# Tuning a minibinder against HmrR

The target is the HTH-type transcriptional regulator HmrR from Pseudoalteromonas.

Target sequence: MFIGEFSKRVGTTTKTVRYYEAIGLLPEAKRQGRYRVYDERYIETVKQIRLAQSLGFSLNQIKQLCQGANINYGLPKHVLLTALSEREAQLKTQIAKCQQQLNDIKNFNLLLENSNCA

Starting minibinder sequence: DPLNFTESEEMDFARMVFRSAMEMEHDDFIRFLEALLRAARRLGSRALFRMIARSTRIVTDIWADDEEEEPDEEFLRGLRRVLRRAERAVN

Computed backbone of the complex, before any changes:
Amino acid sequence: MFIGEFSKRVGTTTKTVRYYEAIGLLPEAKRQGRYRVYDERYIETVKQIRLAQSLGFSLNQIKQLCQGANINYGLPKHVLLTALSEREAQLKTQIAKCQQQLNDIKNFNLLLENSNCA
Amino acid sequence: DPLNFTESEEMDFARMVFRSAMEMEHDDFIRFLEALLRAARRLGSRALFRMIARSTRIVTDIWADDEEEEPDEEFLRGLRRVLRRAERAVN
């Protein structure tokens, strides 16, 4: 299908599709005349790539998830579940760190009020 | 010593540049790239020049061959100027 329809089916811009091609997340598009033709089998895969980015996966992490597999019609379920579990653990650690920092700020504010520190 | 970048950091840099190209006015984006070149020169970093070159080439190729819009020739000239400067500094 042409880039316009492919981009709409994925839910992104044509420039973003071209970008994914340039960085190797999509195969190089074939041509029909002067127009790029994209394989509809990759629509679900690209949707999953965009979701992973929104969850904080780096593009290199996403590239590794796609590596060496036939990823037509999406990424393998077990690959996604493992990656999501690891990301969840990372996010829980970050939340704990942020909660500790908030507590530290609270305690420091109390110290400043009691010490007349400049 | 020159900076070292992992493949992940290079991809994050390229993403940042691509998003900036999508979001900034063309003249502002060229000035942004020129600022990156100045920073790379101050640091003496061939690795940073290489990353700027790669990121700028991706943007240039995408904007030069857009099936939906006619290219902005002034923007493309700016992009190509930045790309040439970055590539010379790598060599």

Every structure and binding outcome described here comes from computation rather than experiment.

## Candidate 1: I62E/E69Y

The I62E/E69Y variant shows poorer predicted binding than the starting design, which serves as the first incumbent. Binder Ile62, in helix 3, packs against the target's Lys15, Arg18 and Tyr19, whereas loop residue Glu69 only grazes Lys15. Glutamate might seem suited to these basic neighbours, but long basic side chains also offer hydrocarbon stems for nonpolar packing. Losing that packing is a plausible cost, although the candidate has no reliable pose to confirm it.

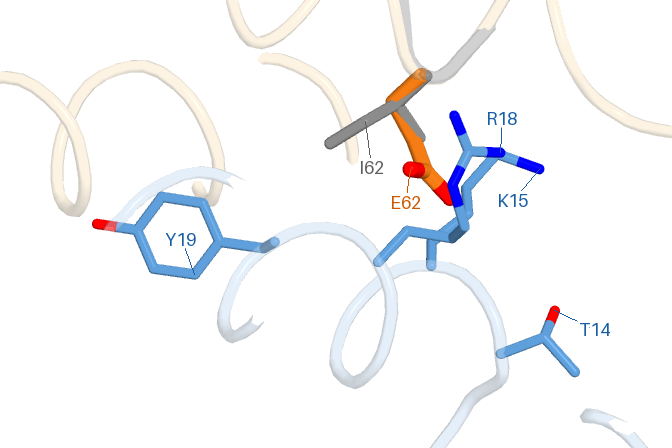
I62E, overlaid on the earlier pose near target Thr14, Lys15, Arg18 and Tyr19, with the old side chain gray, the new one orange and target residues blue. Each close-up shows one of several predicted models, with close polar atoms joined by dashes; only those that persist from model to model count as bonds in the text.

## Candidate 2: R15L/I58D/I62V

Once R15L/I58D/I62V is introduced, the design is predicted to become a weaker binder. Binder Arg15, in helix 1, lies against target Leu59 and hydrogen-bonds through its backbone to Tyr19. Ile58 and Ile62 meet the same target tyrosine from helix 3. The new contacts are uncertain, but a charged aspartate seems a poor substitute for isoleucine beside an aromatic ring.

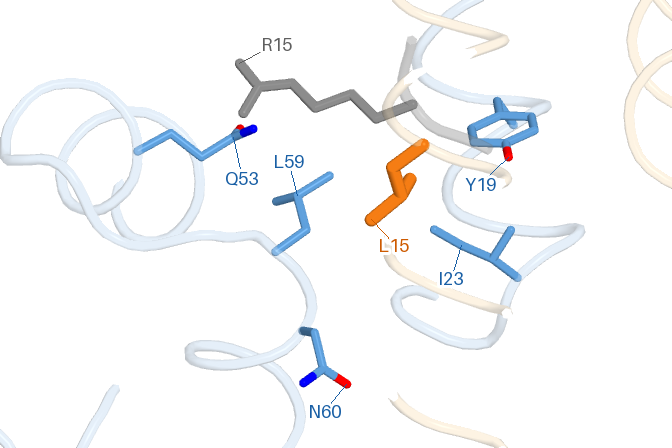
R15L with target Tyr19, Ile23, Gln53, Leu59 and Asn60.

## Candidate 3: E7T/I58R

With the incumbent as the baseline, E7T/I58R lowers predicted affinity. Threonine cannot reproduce the salt bridge from binder Glu7, in helix 1, to target Lys63. Arginine at 58 replaces a compact nonpolar contact with a flexible positive group, facing an already basic target surface. Either could contribute, and no dependable arrangement of the complex emerges.

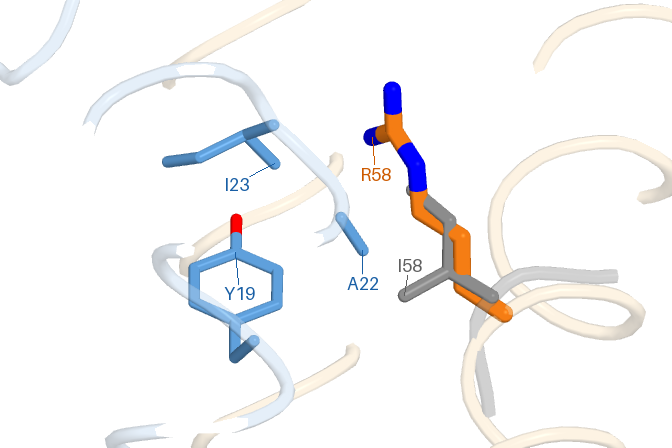
I58R beside target Tyr19, Ala22 and Ile23.

## Candidate 4: I62L/D66P

If I62L/D66P is made, binding is expected to be poorer. Binder Asp66, in the loop after helix 3, forms a salt bridge with target Lys15. Proline removes the charge and restricts the backbone, while leucine at 62 keeps the hydrophobicity but moves the branch point. Without a trustworthy pose, leucine cannot be judged on its own.

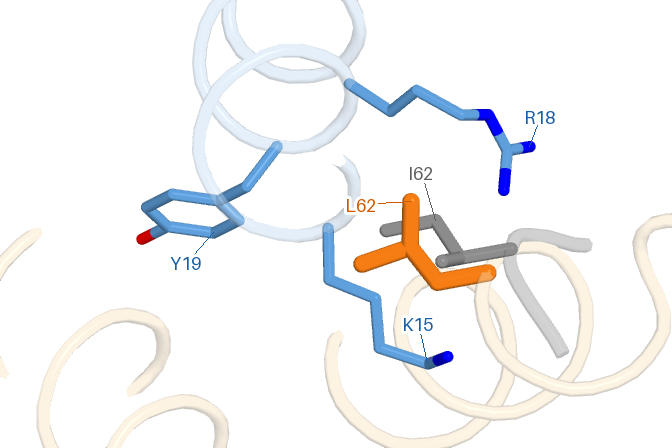
I62L among target Lys15, Arg18 and Tyr19.

## Candidate 5: A14P/I58F

The A14P/I58F variant shows weaker predicted binding, and its placement is unresolved. Binder Ala14 has only marginal contact with target Tyr19, but it lies within helix 1, where proline would interrupt backbone hydrogen bonding. Phenylalanine at 58 may also be too bulky for the space that isoleucine fills against Tyr19.

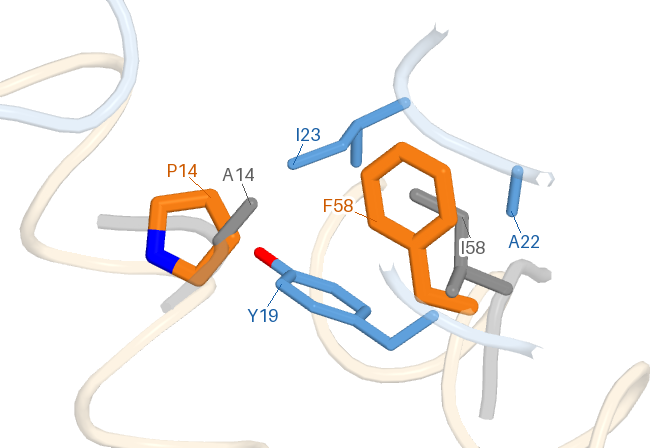
I58F and A14P near target Tyr19, Ala22 and Ile23.

## Candidate 6: S8L/I62M/E68V

Once S8L/I62M/E68V is introduced, the design is expected to bind less tightly. Binder Ser8, in helix 1, rests against target Asn60, and loop residue Glu68 hydrogen-bonds to target Thr14. Leucine demands more room than serine, valine has no side-chain hydrogen-bonding group, and methionine is more flexible than isoleucine. The modelled complex is too uncertain to separate these effects.

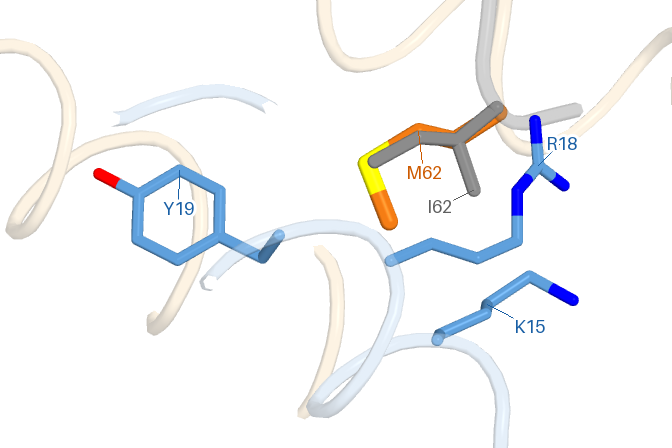
I62M next to target Lys15, Arg18 and Tyr19.

## Candidate 7: F18M/D66R

Relative to the incumbent, F18M/D66R lowers predicted affinity. Binder Phe18 projects from helix 1 onto the target's Lys15, Thr16 and Tyr19, and methionine lacks its broad, flat face. Arginine at 66 puts a positive charge where aspartate pairs with Lys15. Poorer packing and repulsion are both reasonable inferences, though no clear pose supports either.

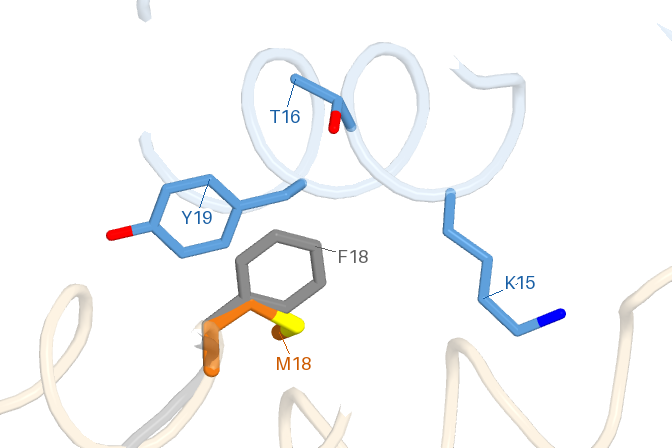
F18M, superimposed on the earlier pose, with target Lys15, Thr16 and Tyr19.

## Candidate 8: R15Y/I62V

If R15Y/I62V is made, binding is predicted to be far better. Binder Tyr15 retains the backbone hydrogen bond to target Tyr19 and the contact with Leu59. It also packs against Tyr19 and hydrogen-bonds to target Gln53. Binder Val62 still meets Lys15 and Arg18 but no longer reaches Tyr19.

The added contacts suggest that the gain comes from position 15, where tyrosine supplies both a ring for packing and a polar tip, although that mutation is not tested alone. This candidate becomes the incumbent, carrying both mutations forward.

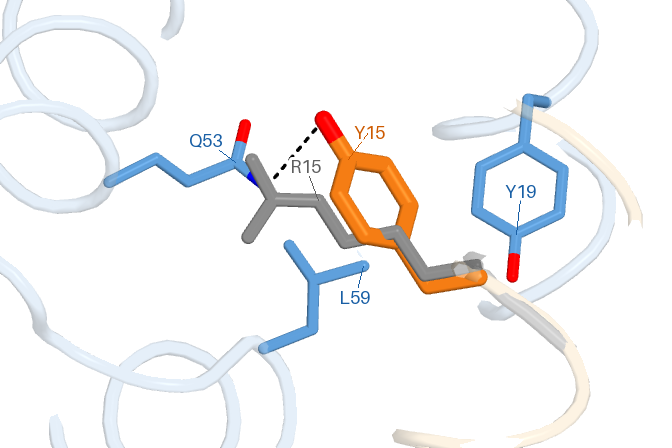
R15Y with target Tyr19, Gln53 and Leu59.

## Candidate 9: S8E/F18Y/E67Y

The S8E/F18Y/E67Y variant shows much poorer predicted binding. Binder Glu67, in the loop, packs against target Tyr35 and engages Arg36 through both a salt bridge and a hydrogen bond to its backbone. Tyrosine cannot supply that charge. The other mutations enlarge the side chain beside target Asn60 and add a hydroxyl to the binder's Phe18 ring. The pose is unreliable, so their shares are unknown.

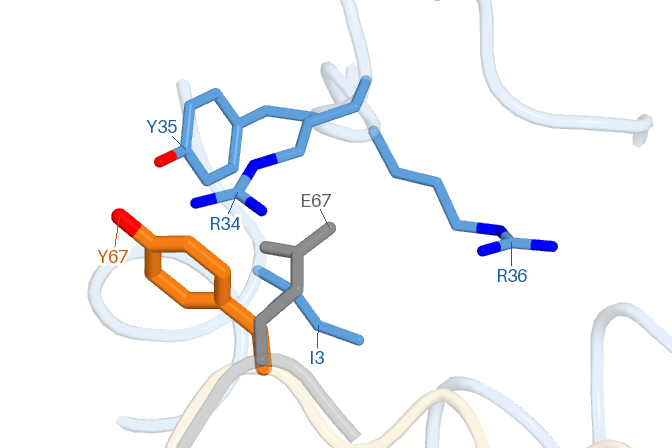
E67Y near target Ile3, Arg34, Tyr35 and Arg36.

## Candidate 10: F18M/V62I/W63P

Once F18M/V62I/W63P is introduced, the design is predicted to become a far weaker binder, with no well-defined pose. Position 62 regains its original isoleucine, but the binder gives up Phe18 and Trp63, aromatic residues that both lie against target Lys15. Proline may additionally distort the end of helix 3. Any benefit of isoleucine could be masked by these changes.

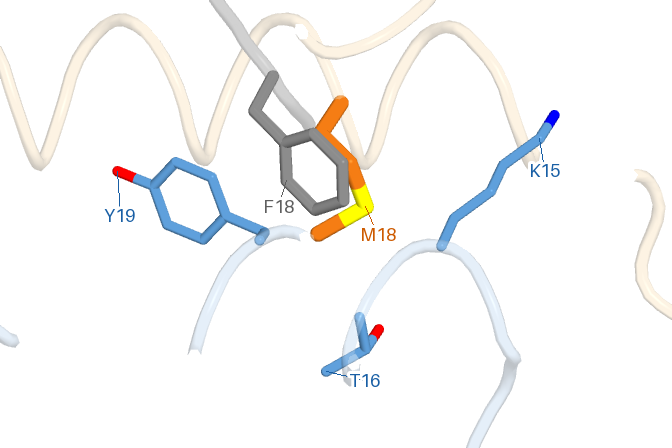
F18M beside target Lys15, Thr16 and Tyr19.

## Candidate 11: D12F/Y15E/E67M

Against the incumbent, D12F/Y15E/E67M sharply lowers predicted affinity. Binder Asp12, in helix 1, only brushes target Ser58, so it has little contact to lose. The other mutations remove the ring that packs on target Tyr19 and Leu59 and the carboxylate that pairs with target Arg36. These are the likelier causes, though the new interface cannot be modelled with confidence.

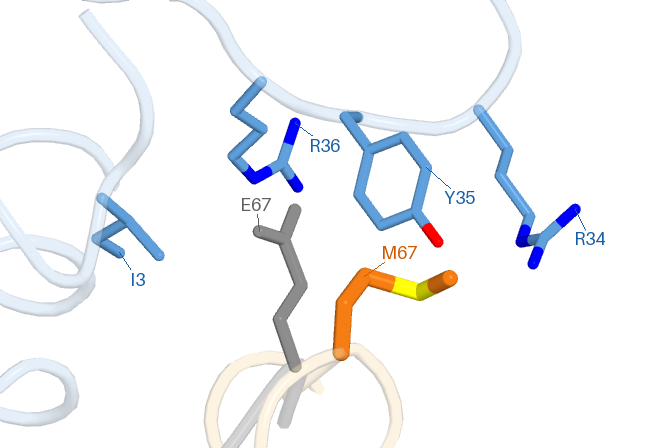
E67M with target Ile3, Arg34, Tyr35 and Arg36.

## Candidate 12: F18R/E68K

If F18R/E68K is made, binding is likely to be much poorer. In this incumbent, binder Glu68 makes only slight contact with target Thr14, while Phe18 remains packed against Lys15, Thr16 and Tyr19. Both mutations bring positive charge toward a basic surface, and one also removes an aromatic ring. No convincing pose is found, so repulsion and lost packing remain inferences.

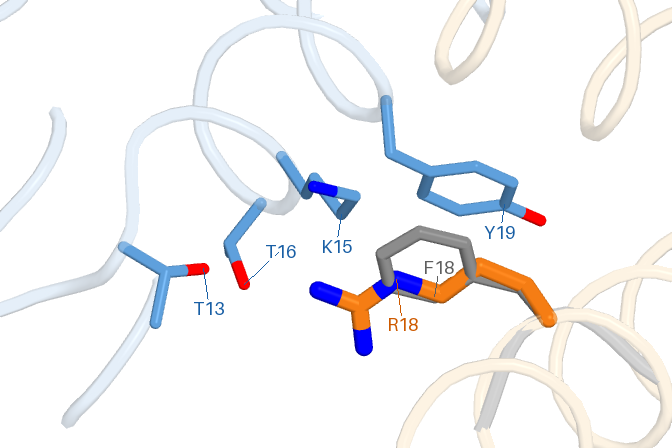
F18R, placed on the earlier pose, near target Thr13, Lys15, Thr16 and Tyr19.

## Candidate 13: A14E/M22E/V62I

The A14E/M22E/V62I variant shows better predicted binding. In helix 1, binder Met22 packs on target Thr13 and Lys15. Its replacement, Glu22, keeps the Lys15 contact and hydrogen-bonds to Thr13. Binder Ile62, one methylene larger than valine, reaches target Tyr19 again and forms a backbone hydrogen bond to Arg18. Glu14, like alanine, only skims Tyr19.

Fuller packing and an added polar contact could each help, and the extra negative charge may suit this basic surface. All three mutations pass into the new incumbent.

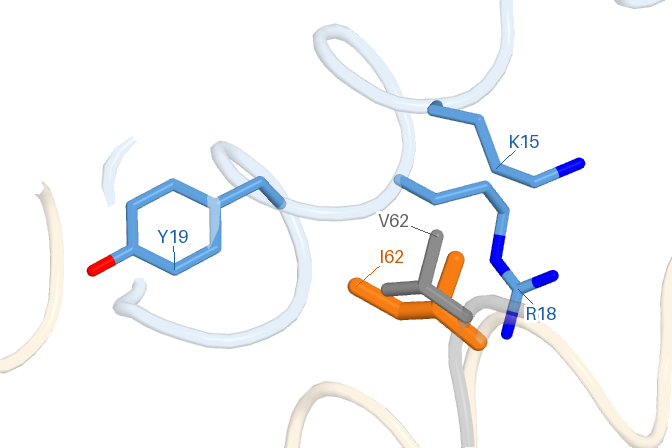
V62I among target Lys15, Arg18 and Tyr19.

## Candidate 14: Y15E/W63E/D66W

Once Y15E/W63E/D66W is introduced, the design is expected to become a much weaker binder. Binder Glu15 still contacts target Leu59 and hydrogen-bonds to its backbone, but the packing on Tyr19 and the bond to Gln53 disappear. Binder Glu63 trades tryptophan's packing on target Lys15 for a salt bridge, while Trp66 loses aspartate's bridge and finds no lasting contact.

Binder Asp65 and Glu67 also gain salt bridges, to target Arg18 and Arg31 respectively. New ion pairs apparently fail to compensate for the lost aromatic packing and the lost Asp66.

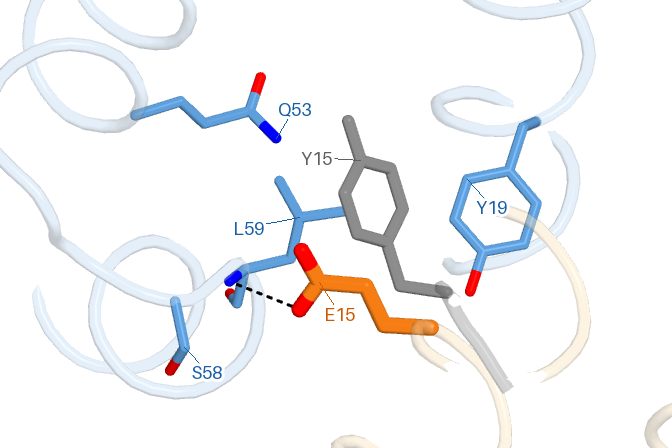
Y15E with target Tyr19, Gln53, Ser58 and Leu59.

## Candidate 15: D12E/E14D/I62T

With the incumbent as the baseline, D12E/E14D/I62T greatly lowers predicted affinity. The acidic swaps leave binder positions 12 and 14 at the fringe of the interface. Thr62 keeps contact with target Lys15 and Arg18 but loses the Tyr19 packing and the backbone bond to Arg18.

Valine also falls short of Tyr19 yet appears in an improved design, so reach alone is an incomplete explanation. Threonine's polarity may matter, as may aspartate's low helix propensity at position 14.

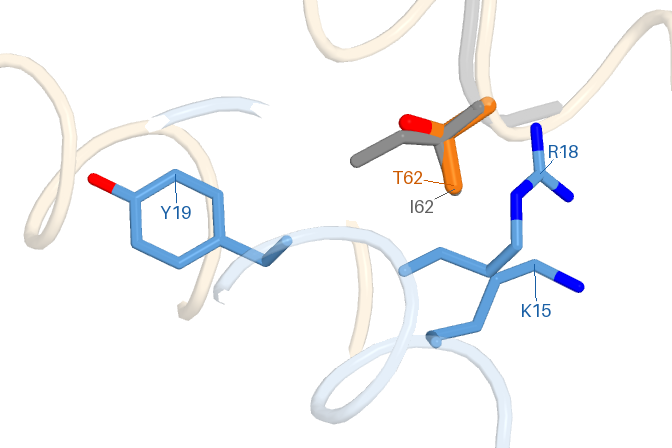
I62T beside target Lys15, Arg18 and Tyr19.

## Candidate 16: E7L/E10R

If E7L/E10R is made, binding is predicted to be better. In the incumbent, binder Glu7 no longer pairs with target Lys63 and only grazes Asn60. Leucine packs against Asn60, plausibly making better use of the position. Binder residue 10, also in helix 1, has no persistent target contact as either glutamate or arginine, so any contribution from it would be indirect. The new incumbent carries both mutations.

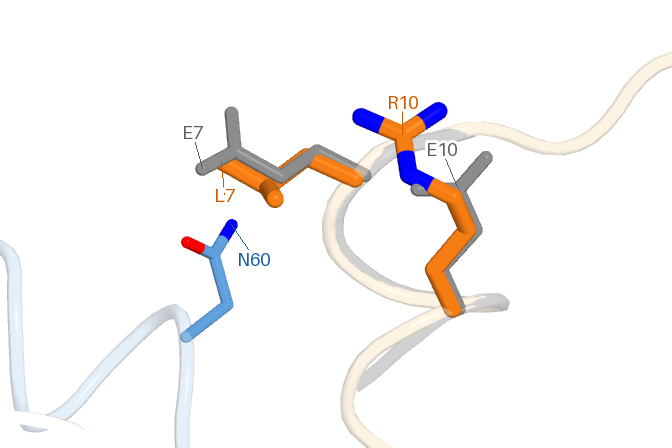
E7L and E10R, shown with target Asn60.

## Candidate 17: Y15D/W63A/F75Y

The Y15D/W63A/F75Y variant shows far poorer predicted binding. The incumbent's Tyr15 now lacks the bond to target Gln53 but still packs on Tyr19 and Leu59. Aspartate keeps the Leu59 contact and the backbone bond to Tyr19 while losing the packing against that ring. Binder Ala63 is too short to reach target Lys15, and position 75, in helix 4, stays out of contact. The loss of both interface rings probably outweighs a backbone bond gained between binder Asp61 and target Arg18.

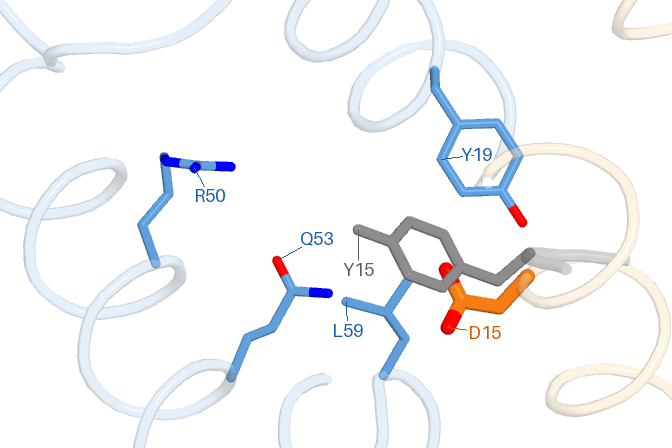
Y15D near target Tyr19, Arg50, Gln53 and Leu59.

## Candidate 18: E14Y/F18W/R19K

Once E14Y/F18W/R19K is introduced, the design is predicted to bind far less tightly. Binder Trp18 packs on target Lys15 and Tyr19 but misses Thr16. In the same helix, Lys19 loses arginine's faint contact with Thr16, and Tyr14 remains marginal. Binder Glu22 also loses its hold on target Thr13 and Lys15. The larger ring may displace this part of helix 1, a cost that new backbone bonds from binder Asp61 and Ile62 to target Arg18 do not appear to offset.

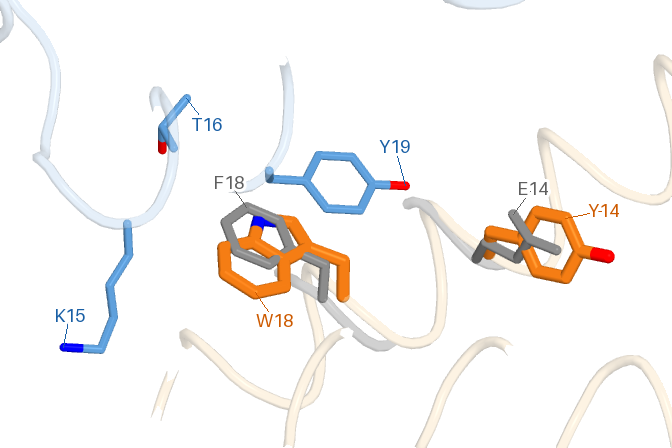
F18W and E14Y with target Lys15, Thr16 and Tyr19.

## Candidate 19: E14Y/Y15S

Compared with the incumbent, E14Y/Y15S markedly lowers predicted affinity. Binder Ser15 keeps the backbone bond to target Tyr19 and adds another hydrogen bond to it, but packs on neither Tyr19 nor Leu59. Tyr14 again makes little contact. Elsewhere, binder Met11 gains packing on target Ile23 and Asp61 bonds to Arg18, while Glu22 slips off Lys15. The result suggests that a hydroxyl cannot replace the ring at 15, though the mutation at 14 may share the cost.

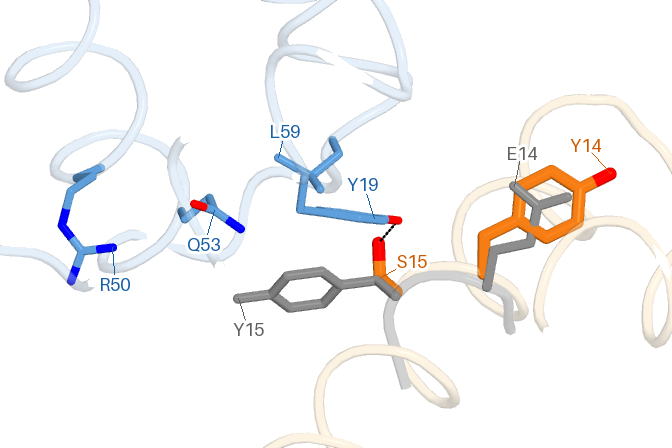
Y15S and E14Y near target Tyr19, Arg50, Gln53 and Leu59.

## The resulting design

Candidate 16 is the best design overall, with a confidently modelled interface and far better predicted binding than the start. It carries E7L/E10R/A14E/R15Y/M22E, and position 62 has returned to isoleucine.

Final sequence: DPLNFTLSERMDFEYMVFRSAEEMEHDDFIRFLEALLRAARRLGSRALFRMIARSTRIVTDIWADDEEEEPDEEFLRGLRRVLRRAERAVN

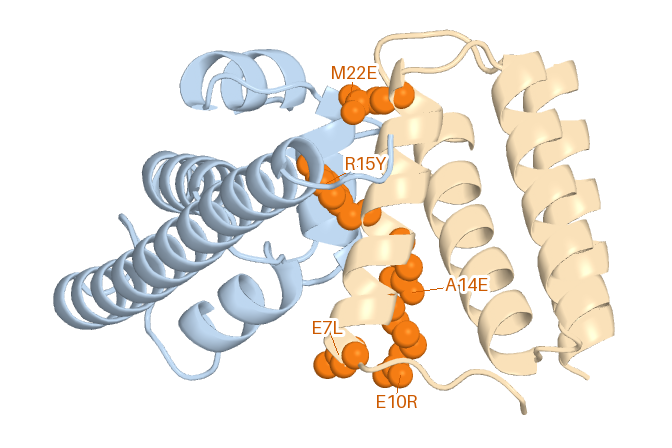
The final complex, with the target pale blue, the binder pale orange and side chains that differ from the start as orange spheres.

## What HmrR asks of a binder

The predictions favor aromatic and nonpolar packing around the target's Tyr19 and Lys15. Binder Tyr15 spans Tyr19 and Leu59, Phe18 covers Lys15, Thr16 and Tyr19, Ile58 and Ile62 close in on Tyr19, and Trp63 lies against Lys15. The backbone bond from binder position 15 survives even in poorly performing candidates, which points to the ring as the valuable feature. Isoleucine is the preferred residue at 62, with valine tolerated alongside Tyr15.

Around this core, the models favor acidic side chains. Binder Asp65 pairs with target Arg31 and Arg36, Asp66 with Lys15 and Glu67 with Arg36, while Glu22 hydrogen-bonds to Thr13. Near target Asn60, they favor close packing by binder Leu7, Ser8 and Met11, the last also meeting Leu59.

The predictions discourage small or acidic residues at binder position 15, replacing Phe18 even with another aromatic, charged or polar residues at 58 and 62, removing Trp63 or the loop's salt bridges, and placing proline in the contacting helices. Because every candidate combines mutations, these preferences are inferences from recurring patterns rather than isolated effects.